The target is the Mucin-2-like protein from Schistosoma.

Target sequence: MVIFSSYWPISFHFVLSNKKIVSTNYWIDSTIYHQTNNSAIDWDPSYADTTSLNYAVLSKQYCYLIMRTLEKATLTANKQKACTKVVFSPRQILIIWEKRQATSNTTSNVVGGNATIQINSTSTDVINTTDFTNAFTTTYNTSVQSNDTIQLYDIQTGL

Starting minibinder sequence: QSERERERGMSRAERRRMERQRVLQQLQMLKQLDDMGMPNFYFNDAMNRALARAVKRAMAQLMSQ

Predicted starting complex, target first:
């Protein structure tokens, strides 16, 4: 006997009273290295030009690694997500060179990337910054493949 | 040495050959990424459109003199 549900189905009440979708933007920041020789990618002004081929290629490579990581992490795998923005900027790194009892330091401008990932969840299921950071960094470090073209170093994440 | 330092010492014809080589290498990289099966939903529509435009322009440059 279903007196209450004969007028309003239970699924209708549950849907109306229960969940709304929240979009949360996370950023992933890192220094980008070539996989094959483990050297940082040298900065070029074309990486700042969103219409350039260099930007298009590197942003696709960067988002691919990030999204592949998030598809493997249990915390984020079942959520709708997309890479929505990528900004590259020059980063200074210190290169230490030792030669014949002398040490020399060289500063080099290399590519740093900052990607925005939009993740949709329910209001009760929003991933906090600490959990996102732990899930991303742990999963990324175990997901690196020998045929990857780039590697991410100095990974930081946040909101 | 960086590519830009070498370019400062090159003729116009040499610069054109180097730029063509760079474009070919970048398009080959995009092809490799596509062969790996990158899902389209990894990018939003705006980023996918920008990528498509960049590829179209690069292909046109290779086809022109």
């Amino acid at each position: 006997m279903v007196i209450f549900s004969s007028y309003w189905p239970i699924s209708f009440h549950f849907v109306l009273s229960n969940k709304k979708i929240v979009s949360t933007n996370y950023w992933i920041d890192s220094t980008i290295y070539h996989q094959t020789n483990n050297s940082a990618i040298d900065w070029d002004p074309s990486y700042a030009d969103t219409t350039s081929l260099n930007y298009a290629v590197l942003s696709k490579q960067y988002c691919y690694l990030i999204m592949r990581t998030l598809e493997k992490a249990t915390l984020t795998a079942n959520k709708q997500k997309a890479c929505t923005k990528v900004v590259f900027s020059p980063r200074q790194i210190l290169i230490i060179w030792e030669k014949r009892q002398a040490t020399s330091n060289t500063t080099s401008n290399v590519v740093g990337g900052n990607a925005t990932i939009q993740i949709n969840s329910t209001s009760t299921d929003v991933i906090n910054t600490t959990d996102f950071t732990n899930a991303f960094t742990t999963t990324y470090n175990t997901s690196v493949q020998s045929n990857d073209t780039i590697q991410l170093y100095d990974i930081q994440t946040g909101l | 040495q960086s590519e830009r330092e070498r370019e400062r010492g090159m003729s116009r014809a040499e610069r054109r050959r180097m730029e063509r080589q760079r474009v070919l290498q970048q398009l080959q990289m995009l092809k490799q990424l596509d062969d790996m099966g990158m899902p389209n939903f990894y990018f939003n529509d705006a980023m996918n459109r920008a990528l498509a435009r960049a590829v179209k322009r690069a292909m046109a440059q290779l086809m022109s003199q």

All structures and binding outcomes described here are computed predictions, and none has been measured experimentally.

Trial 1 introduces F41E+L51I into the binder and is predicted to improve binding. Loop position 41 only grazes target K81 and A82, as either phenylalanine or glutamate. In helix 2, I51 rests against target A56 and K60, as the leucine does. A negative charge near K81 or a better fit of the β-branched side chain could contribute, but the contacts do not distinguish between them. Both changes are kept in the template, the best design so far and the basis for the next trial.

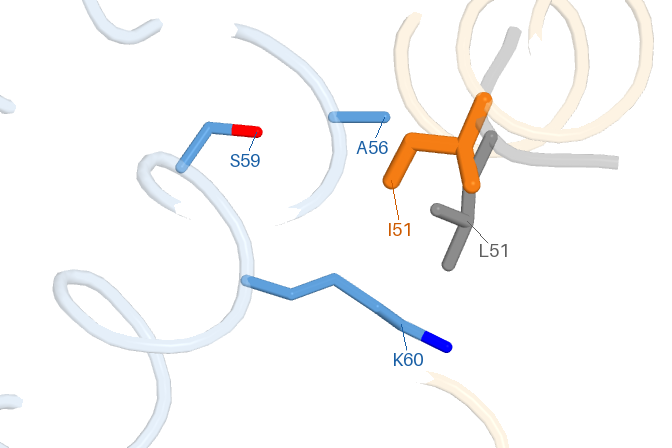
L51I beside target A56, S59 and K60, with the old side chain in gray, the new one in orange and target residues in blue. In every panel, a dashed line is a polar contact in that particular model; the text follows the consensus of the predictions, so the two can differ.

Trial 2, A46E, leaves predicted affinity about the same. Neither alanine nor glutamate at this helix 2 position makes a lasting contact with the target, which probably explains why the added size and charge are tolerated. The template keeps A46.

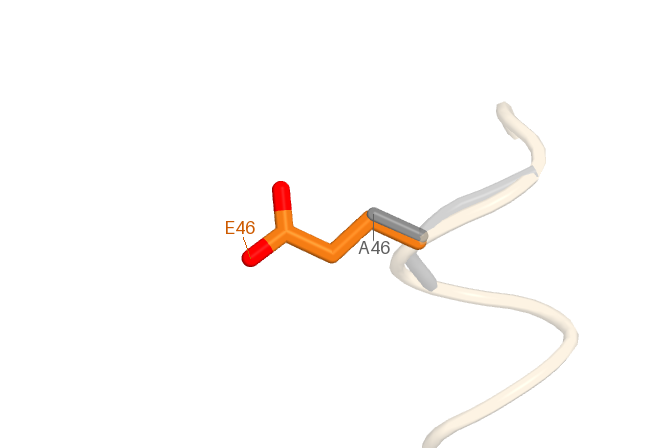
A46E, with no target residue near enough to be drawn.

In trial 3, D34Y causes a large predicted loss. The template's D34, in helix 1, forms a salt bridge with target K60, whereas the variant cannot be placed reliably on the target. Tyrosine removes the negative charge and adds a bulky ring, either of which could disrupt the fit around that lysine. D34 is retained.

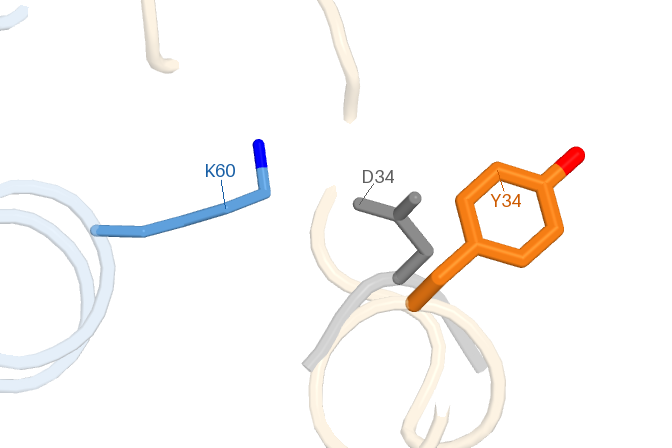
D34Y next to target K60.

Trial 4 makes the change M38H, which is computed to be unfavorable. In the binder's loop, M38 lies against target K60 and Y64, while histidine only skims Y64. A new contact between binder V23 and target L53 does not compensate. The polar, rigid imidazole probably fits the Y64 surface less well than an aliphatic side chain, and the change is dropped.

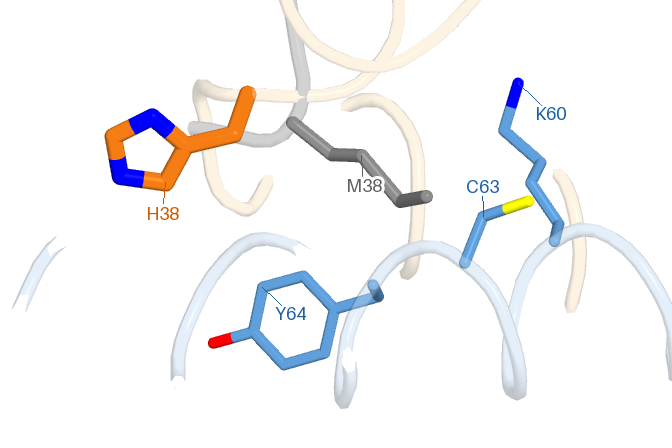
M38H with target K60, C63 and Y64.

With M36Q+M47G in trial 5, predicted affinity decreases sharply. In the template, M36 of helix 1 covers target Y64, and M47 of helix 2 reaches target C63 and the strand from C83 to V86. The variant has no dependable binding pose. Glutamine makes the first site more polar, while glycine empties the second and may loosen the helix. Their separate costs are unknown, and both methionines stay.

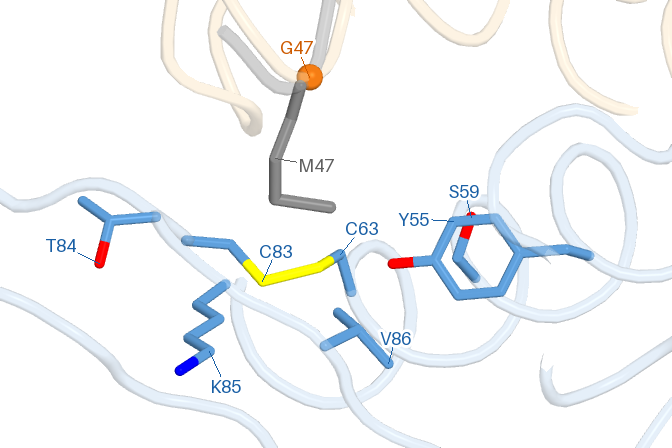
M47G among target Y55, S59, C63, C83, T84, K85 and V86.

Trial 6, M29Q+A54Y, scores far below the template. Before the changes, M29 in helix 1 contacts target V57 and T149, and A54 in helix 2 lightly brushes target T51, S52, L53 and A56. Afterward, the binder's placement is too uncertain for contacts to be assigned. Tyrosine may be too large for the space around position 54, although an effect of the glutamine cannot be excluded. Neither change is kept.

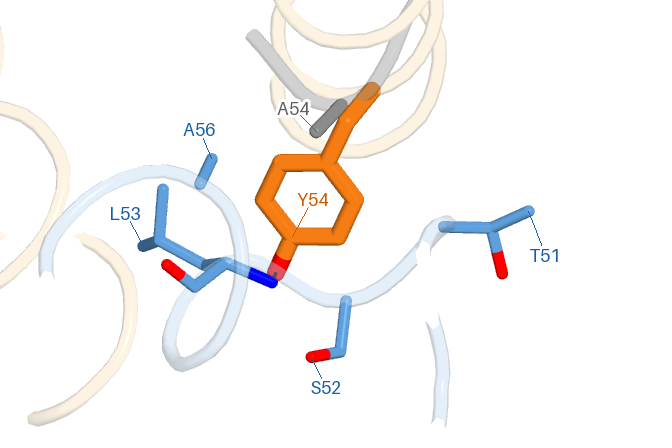
A54Y facing target T51, S52, L53 and A56.

In trial 7, Y42K+N44S is computed to be roughly neutral. Y42 in the binder's loop leans on target M67 and E71, and lysine preserves the M67 contact while forming a salt bridge with E71. S44 stays against target T84 and hydrogen bonds to its backbone. Elsewhere, binder V23 gains target L53, and binder M38 trades target K60 for M67. Both changed positions keep their backbone hydrogen bonds with target C83, which may explain the tolerance, since these bonds do not use the side chains. The template is unchanged.

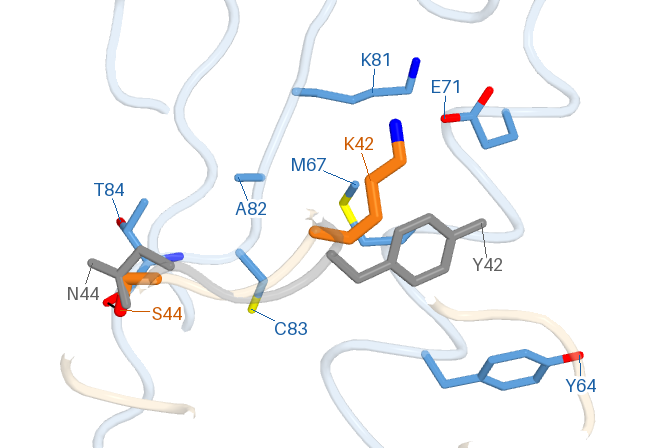
Y42K+N44S with target Y64, M67, E71, K81, A82, C83 and T84.

Trial 8 brings in M29N, for a predicted gain. Methionine at this helix 1 position lies against target V57 and T149, while the shorter, polar asparagine has only marginal contact with V57 and Q61. Binder V23 now meets target L53, but it also does so in trials 4 and 7 without any net benefit. The contacts therefore do not readily explain the gain. N29 joins E41 and I51 in the template.

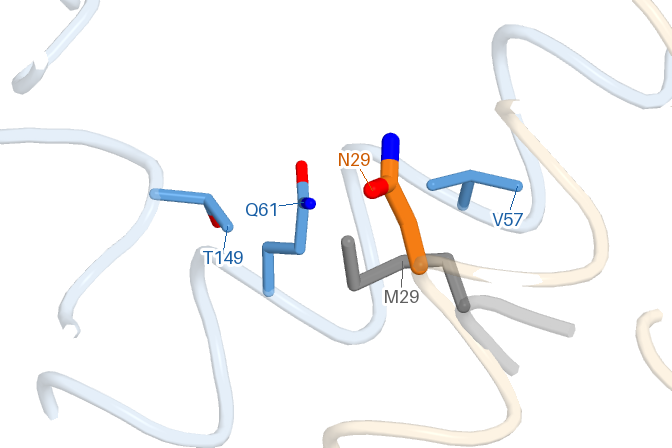
M29N near target V57, Q61 and T149.

N29E+E41A, in trial 9, is predicted to impair binding. Both binder positions remain peripheral, with 29 grazing target V57 and Q61, and 41 grazing target K81 and A82. The pair effectively moves a negative charge from the loop to helix 1. Losing a loose attraction to K81 could matter, but the contacts show no clear cause. N29 and E41 are retained.

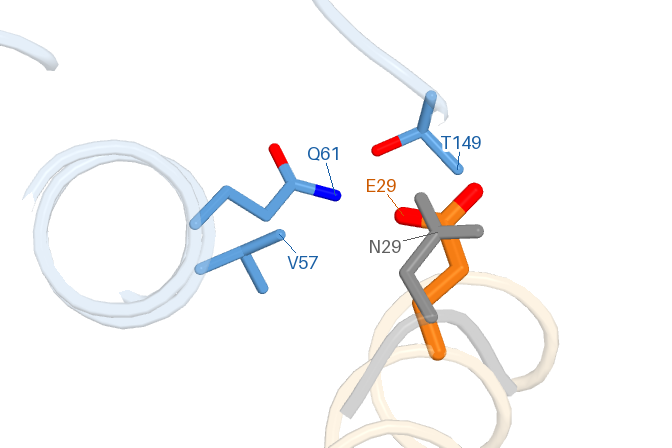
N29E near target V57, Q61 and T149.

Trial 10, M47L, is computed to be strongly unfavorable. From helix 2, methionine extends along target C83, T84, K85 and V86, whereas leucine makes only glancing contact with target Y55, C63, C83 and V86. Both side chains are hydrophobic and similar in volume, so this single change points to shape. The flexible, unbranched methionine appears to settle against the strand in a way that leucine cannot, and it stays in the template.

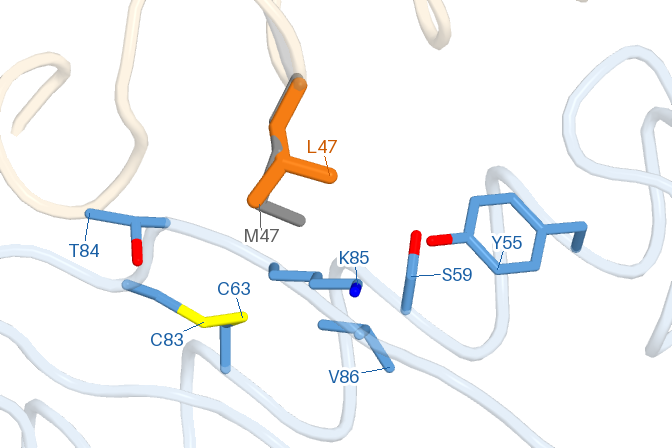
M47L among target Y55, S59, C63, C83, T84, K85 and V86.

In trial 11, R22F+I51D scores below the template and is set aside. In helix 1, F22 reaches target N54, where arginine has no persistent contact. D51 still sits against target A56 and K60, but the salt bridge from binder D34 to K60 disappears, as does the contact of binder R57 with target T51. A carboxylate at this largely nonpolar site may be costly to bury and may disturb the lysine, though its effect is not separated from that of F22.

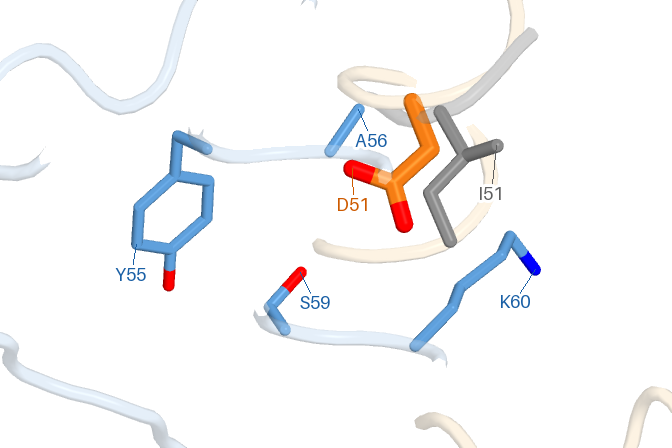
I51D with target Y55, A56, S59 and K60.

Trial 12 applies R22Q, with no appreciable change in predicted affinity. Like arginine, glutamine at this helix 1 position does not consistently engage the target. The positive charge thus seems to contribute little, and the template keeps R22.

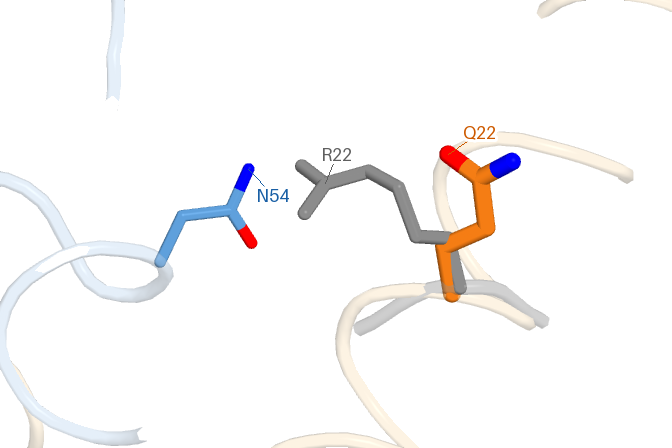
R22Q near target N54.

For N44S+A58Y in trial 13, predicted affinity decreases. Serine keeps the binder loop's backbone pairing with target C83 and its contact with T84, but lacks the hydrogen bond that N44 makes to the T84 backbone in this template. In helix 2, Y58 contacts target L53, as alanine does. Because N44S is tolerated alongside Y42K in trial 7, the bulk of tyrosine is a plausible cause, although serine does make the T84 hydrogen bond in that trial. Neither change is adopted.

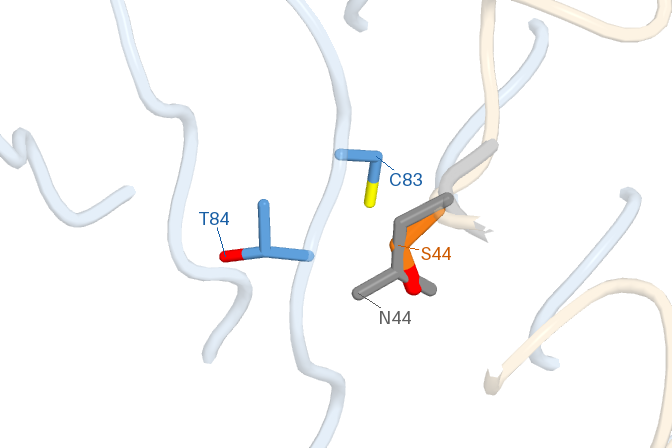
N44S beside target C83 and T84.

Trial 14 combines N29F+Y42N and gives a large predicted loss. In the template, N29 lies at the fringe of target V57 and Q61, while Y42 covers target M67 and E71 and pairs with the C83 backbone. No trustworthy pose emerges for the variant. Removing the ring from the loop may sacrifice useful packing, and adding one to helix 1 may crowd the edge of the interface. The template stands.

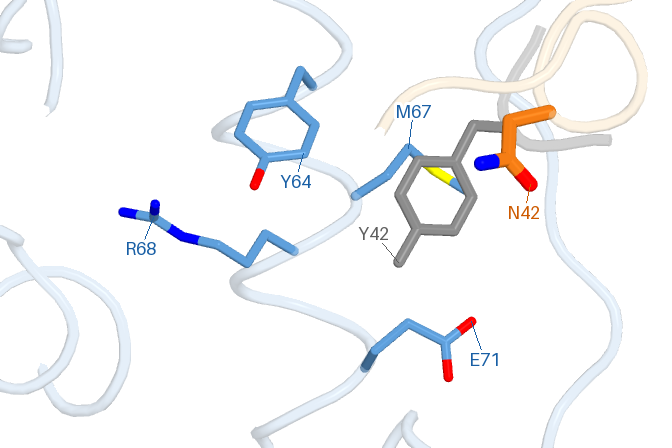
Y42N with target Y64, M67, R68 and E71.

In trial 15, M47G+I51M is predicted to impair binding severely. Glycine loses the contacts of binder M47 with target C83 through V86. M51 maintains those of isoleucine with target A56 and K60, and binder F43 gains target S59. Taken with trials 5 and 10, this suggests that the missing side chain at 47 is the main cost, and that a methionine one helical turn away cannot replace it. Both changes are discarded.

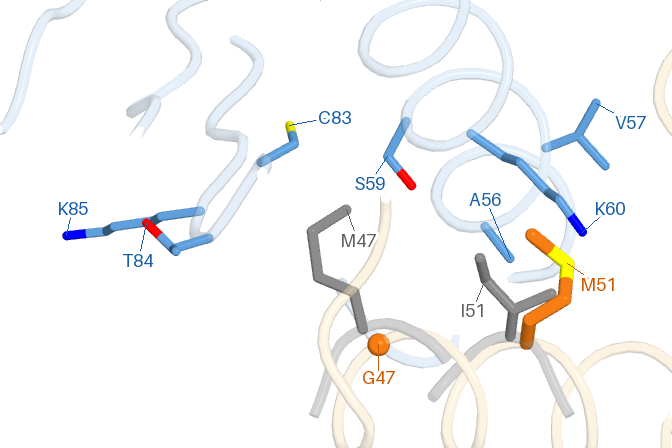
M47G+I51M with target A56, V57, S59, K60, C83, T84 and K85.

Trial 16, Q26S+Y42W, scores about level with the template. In helix 1, serine keeps the contact of Q26 with target L53 but loses both V57 and the hydrogen bond to N54. In the loop, tryptophan preserves the interactions with target M67, E71 and C83, and extends to Y64 and R68. The larger ring may offset the shorter helix residue, or both changes may matter little. Neither is carried forward.

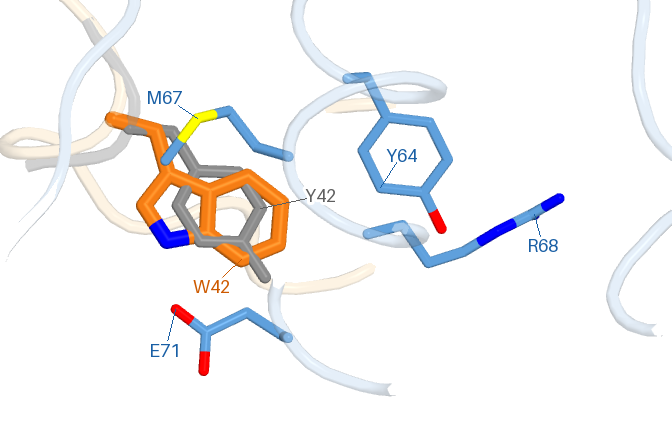
Y42W with target Y64, M67, R68 and E71.

Y42N+I51T, in trial 17, is computed to be unfavorable. N42 holds its backbone bond to target C83 but leaves M67 and E71 for K81 and A82, hydrogen bonding to the K81 backbone. T51 remains against target A56 and K60. Binder N48 gains a hydrogen bond to K60, while binder V23, M38 and M47 lose target L53, K60 and T84, respectively. The new polar interactions apparently do not repay the lost packing, and the template keeps Y42 and I51.

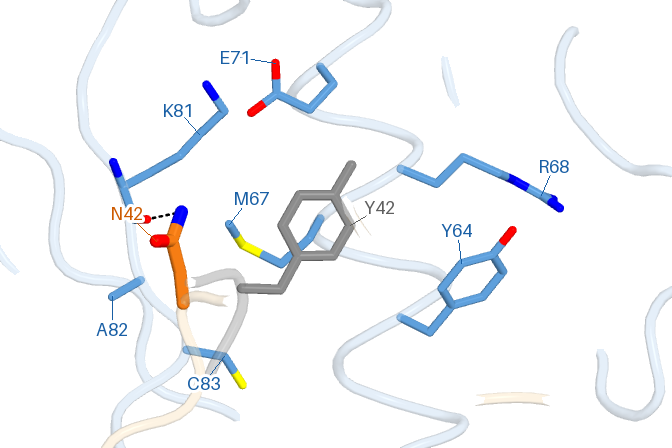
Y42N with target Y64, M67, R68, E71, K81, A82 and C83.

Trial 18 introduces M38V+R57K, and predicted affinity increases greatly. In the loop, methionine contacts target K60 and Y64, whereas valine contacts only Y64. In helix 2, R57 rests on target T51 and hydrogen bonds to its backbone, while lysine has no sustained contact. These losses do not themselves explain the gain. Valine may stiffen the loop while keeping the nonpolar contact with Y64 that histidine largely gives up, but neither change is tested alone. Both enter the template.

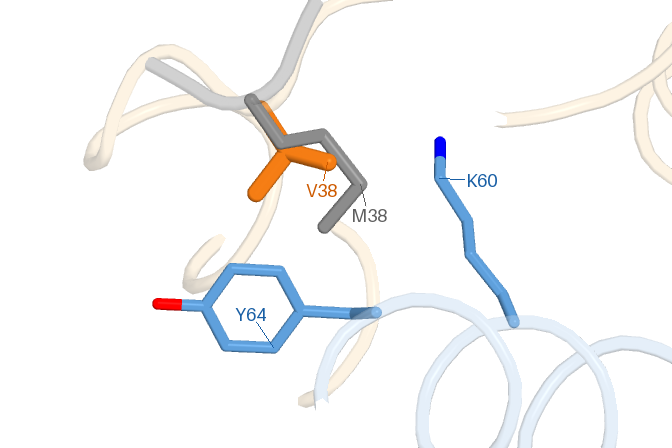
M38V beside target K60 and Y64.

Trial 19, Q1R+V38M, scores far below the template and is not kept. At the binder's N terminus, arginine loses the faint contact of Q1 with target D42. Methionine at 38 regains target K60 in addition to Y64. Since K57 is still present and position 1 is peripheral, the result supports valine as the source of the preceding gain, although Q1R prevents a clean attribution.

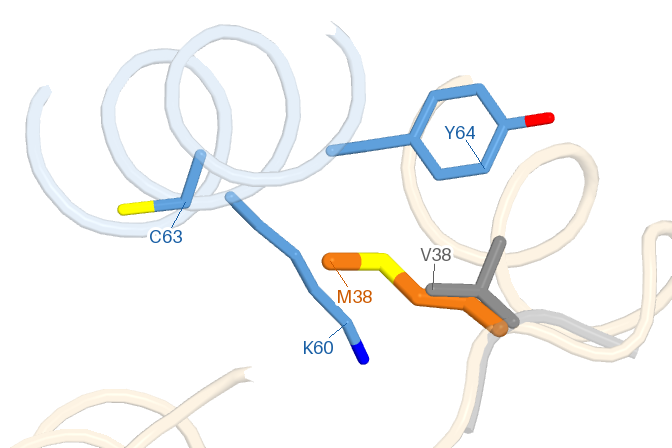
V38M with target K60, C63 and Y64.

The best design overall is that of trial 18. It carries M29N+M38V+F41E+L51I+R57K, is predicted to bind far better than the starting design, and has a confidently modelled interface.

Final sequence: QSERERERGMSRAERRRMERQRVLQQLQNLKQLDDMGVPNEYFNDAMNRAIARAVKKAMAQLMSQ

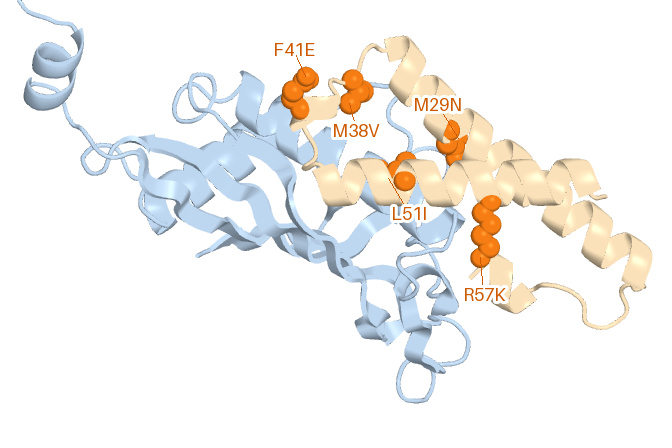
The final complex, with the target in pale blue, the binder in pale orange and the side chains that differ from the start as orange spheres.

The predictions favor a binder that covers the target helix from L53 to E71 with mostly nonpolar side chains and pairs its loop backbone with target C83. In helix 1, binder V23, Q26 and L27 meet target L53, while binder L30, L33 and M36 follow the target surface from V57 to Y64. Binder Q26 and Q32 add hydrogen bonds to target N54 and the N147 backbone, respectively. Most of these positions are not varied. The clearest preferences from single changes are for aspartate over tyrosine at binder position 34, opposite target K60, and for methionine over leucine at 47, against the target strand.

In the binder's loop, the favored arrangement has a compact, nonpolar valine at 38 against target Y64, the untested F43 against target K60 and C63, and the backbones of 42 and 44 bonded to target C83. Position 42 appears to accept tyrosine, tryptophan or lysine, each long enough to reach target M67 and E71. The best design also has isoleucine at 51 over target A56 and K60, with asparagine at 29 and glutamate at 41 along the rim. Binder positions 22 and 46 tolerate the polar replacements tried.

Besides D34Y and M47L, the predictions disfavor histidine at binder position 38. On the less direct evidence of paired changes, they also argue against glycine at 47, asparagine at 42, polar or acidic residues at 51, and tyrosine in place of the small alanines at 54 and 58.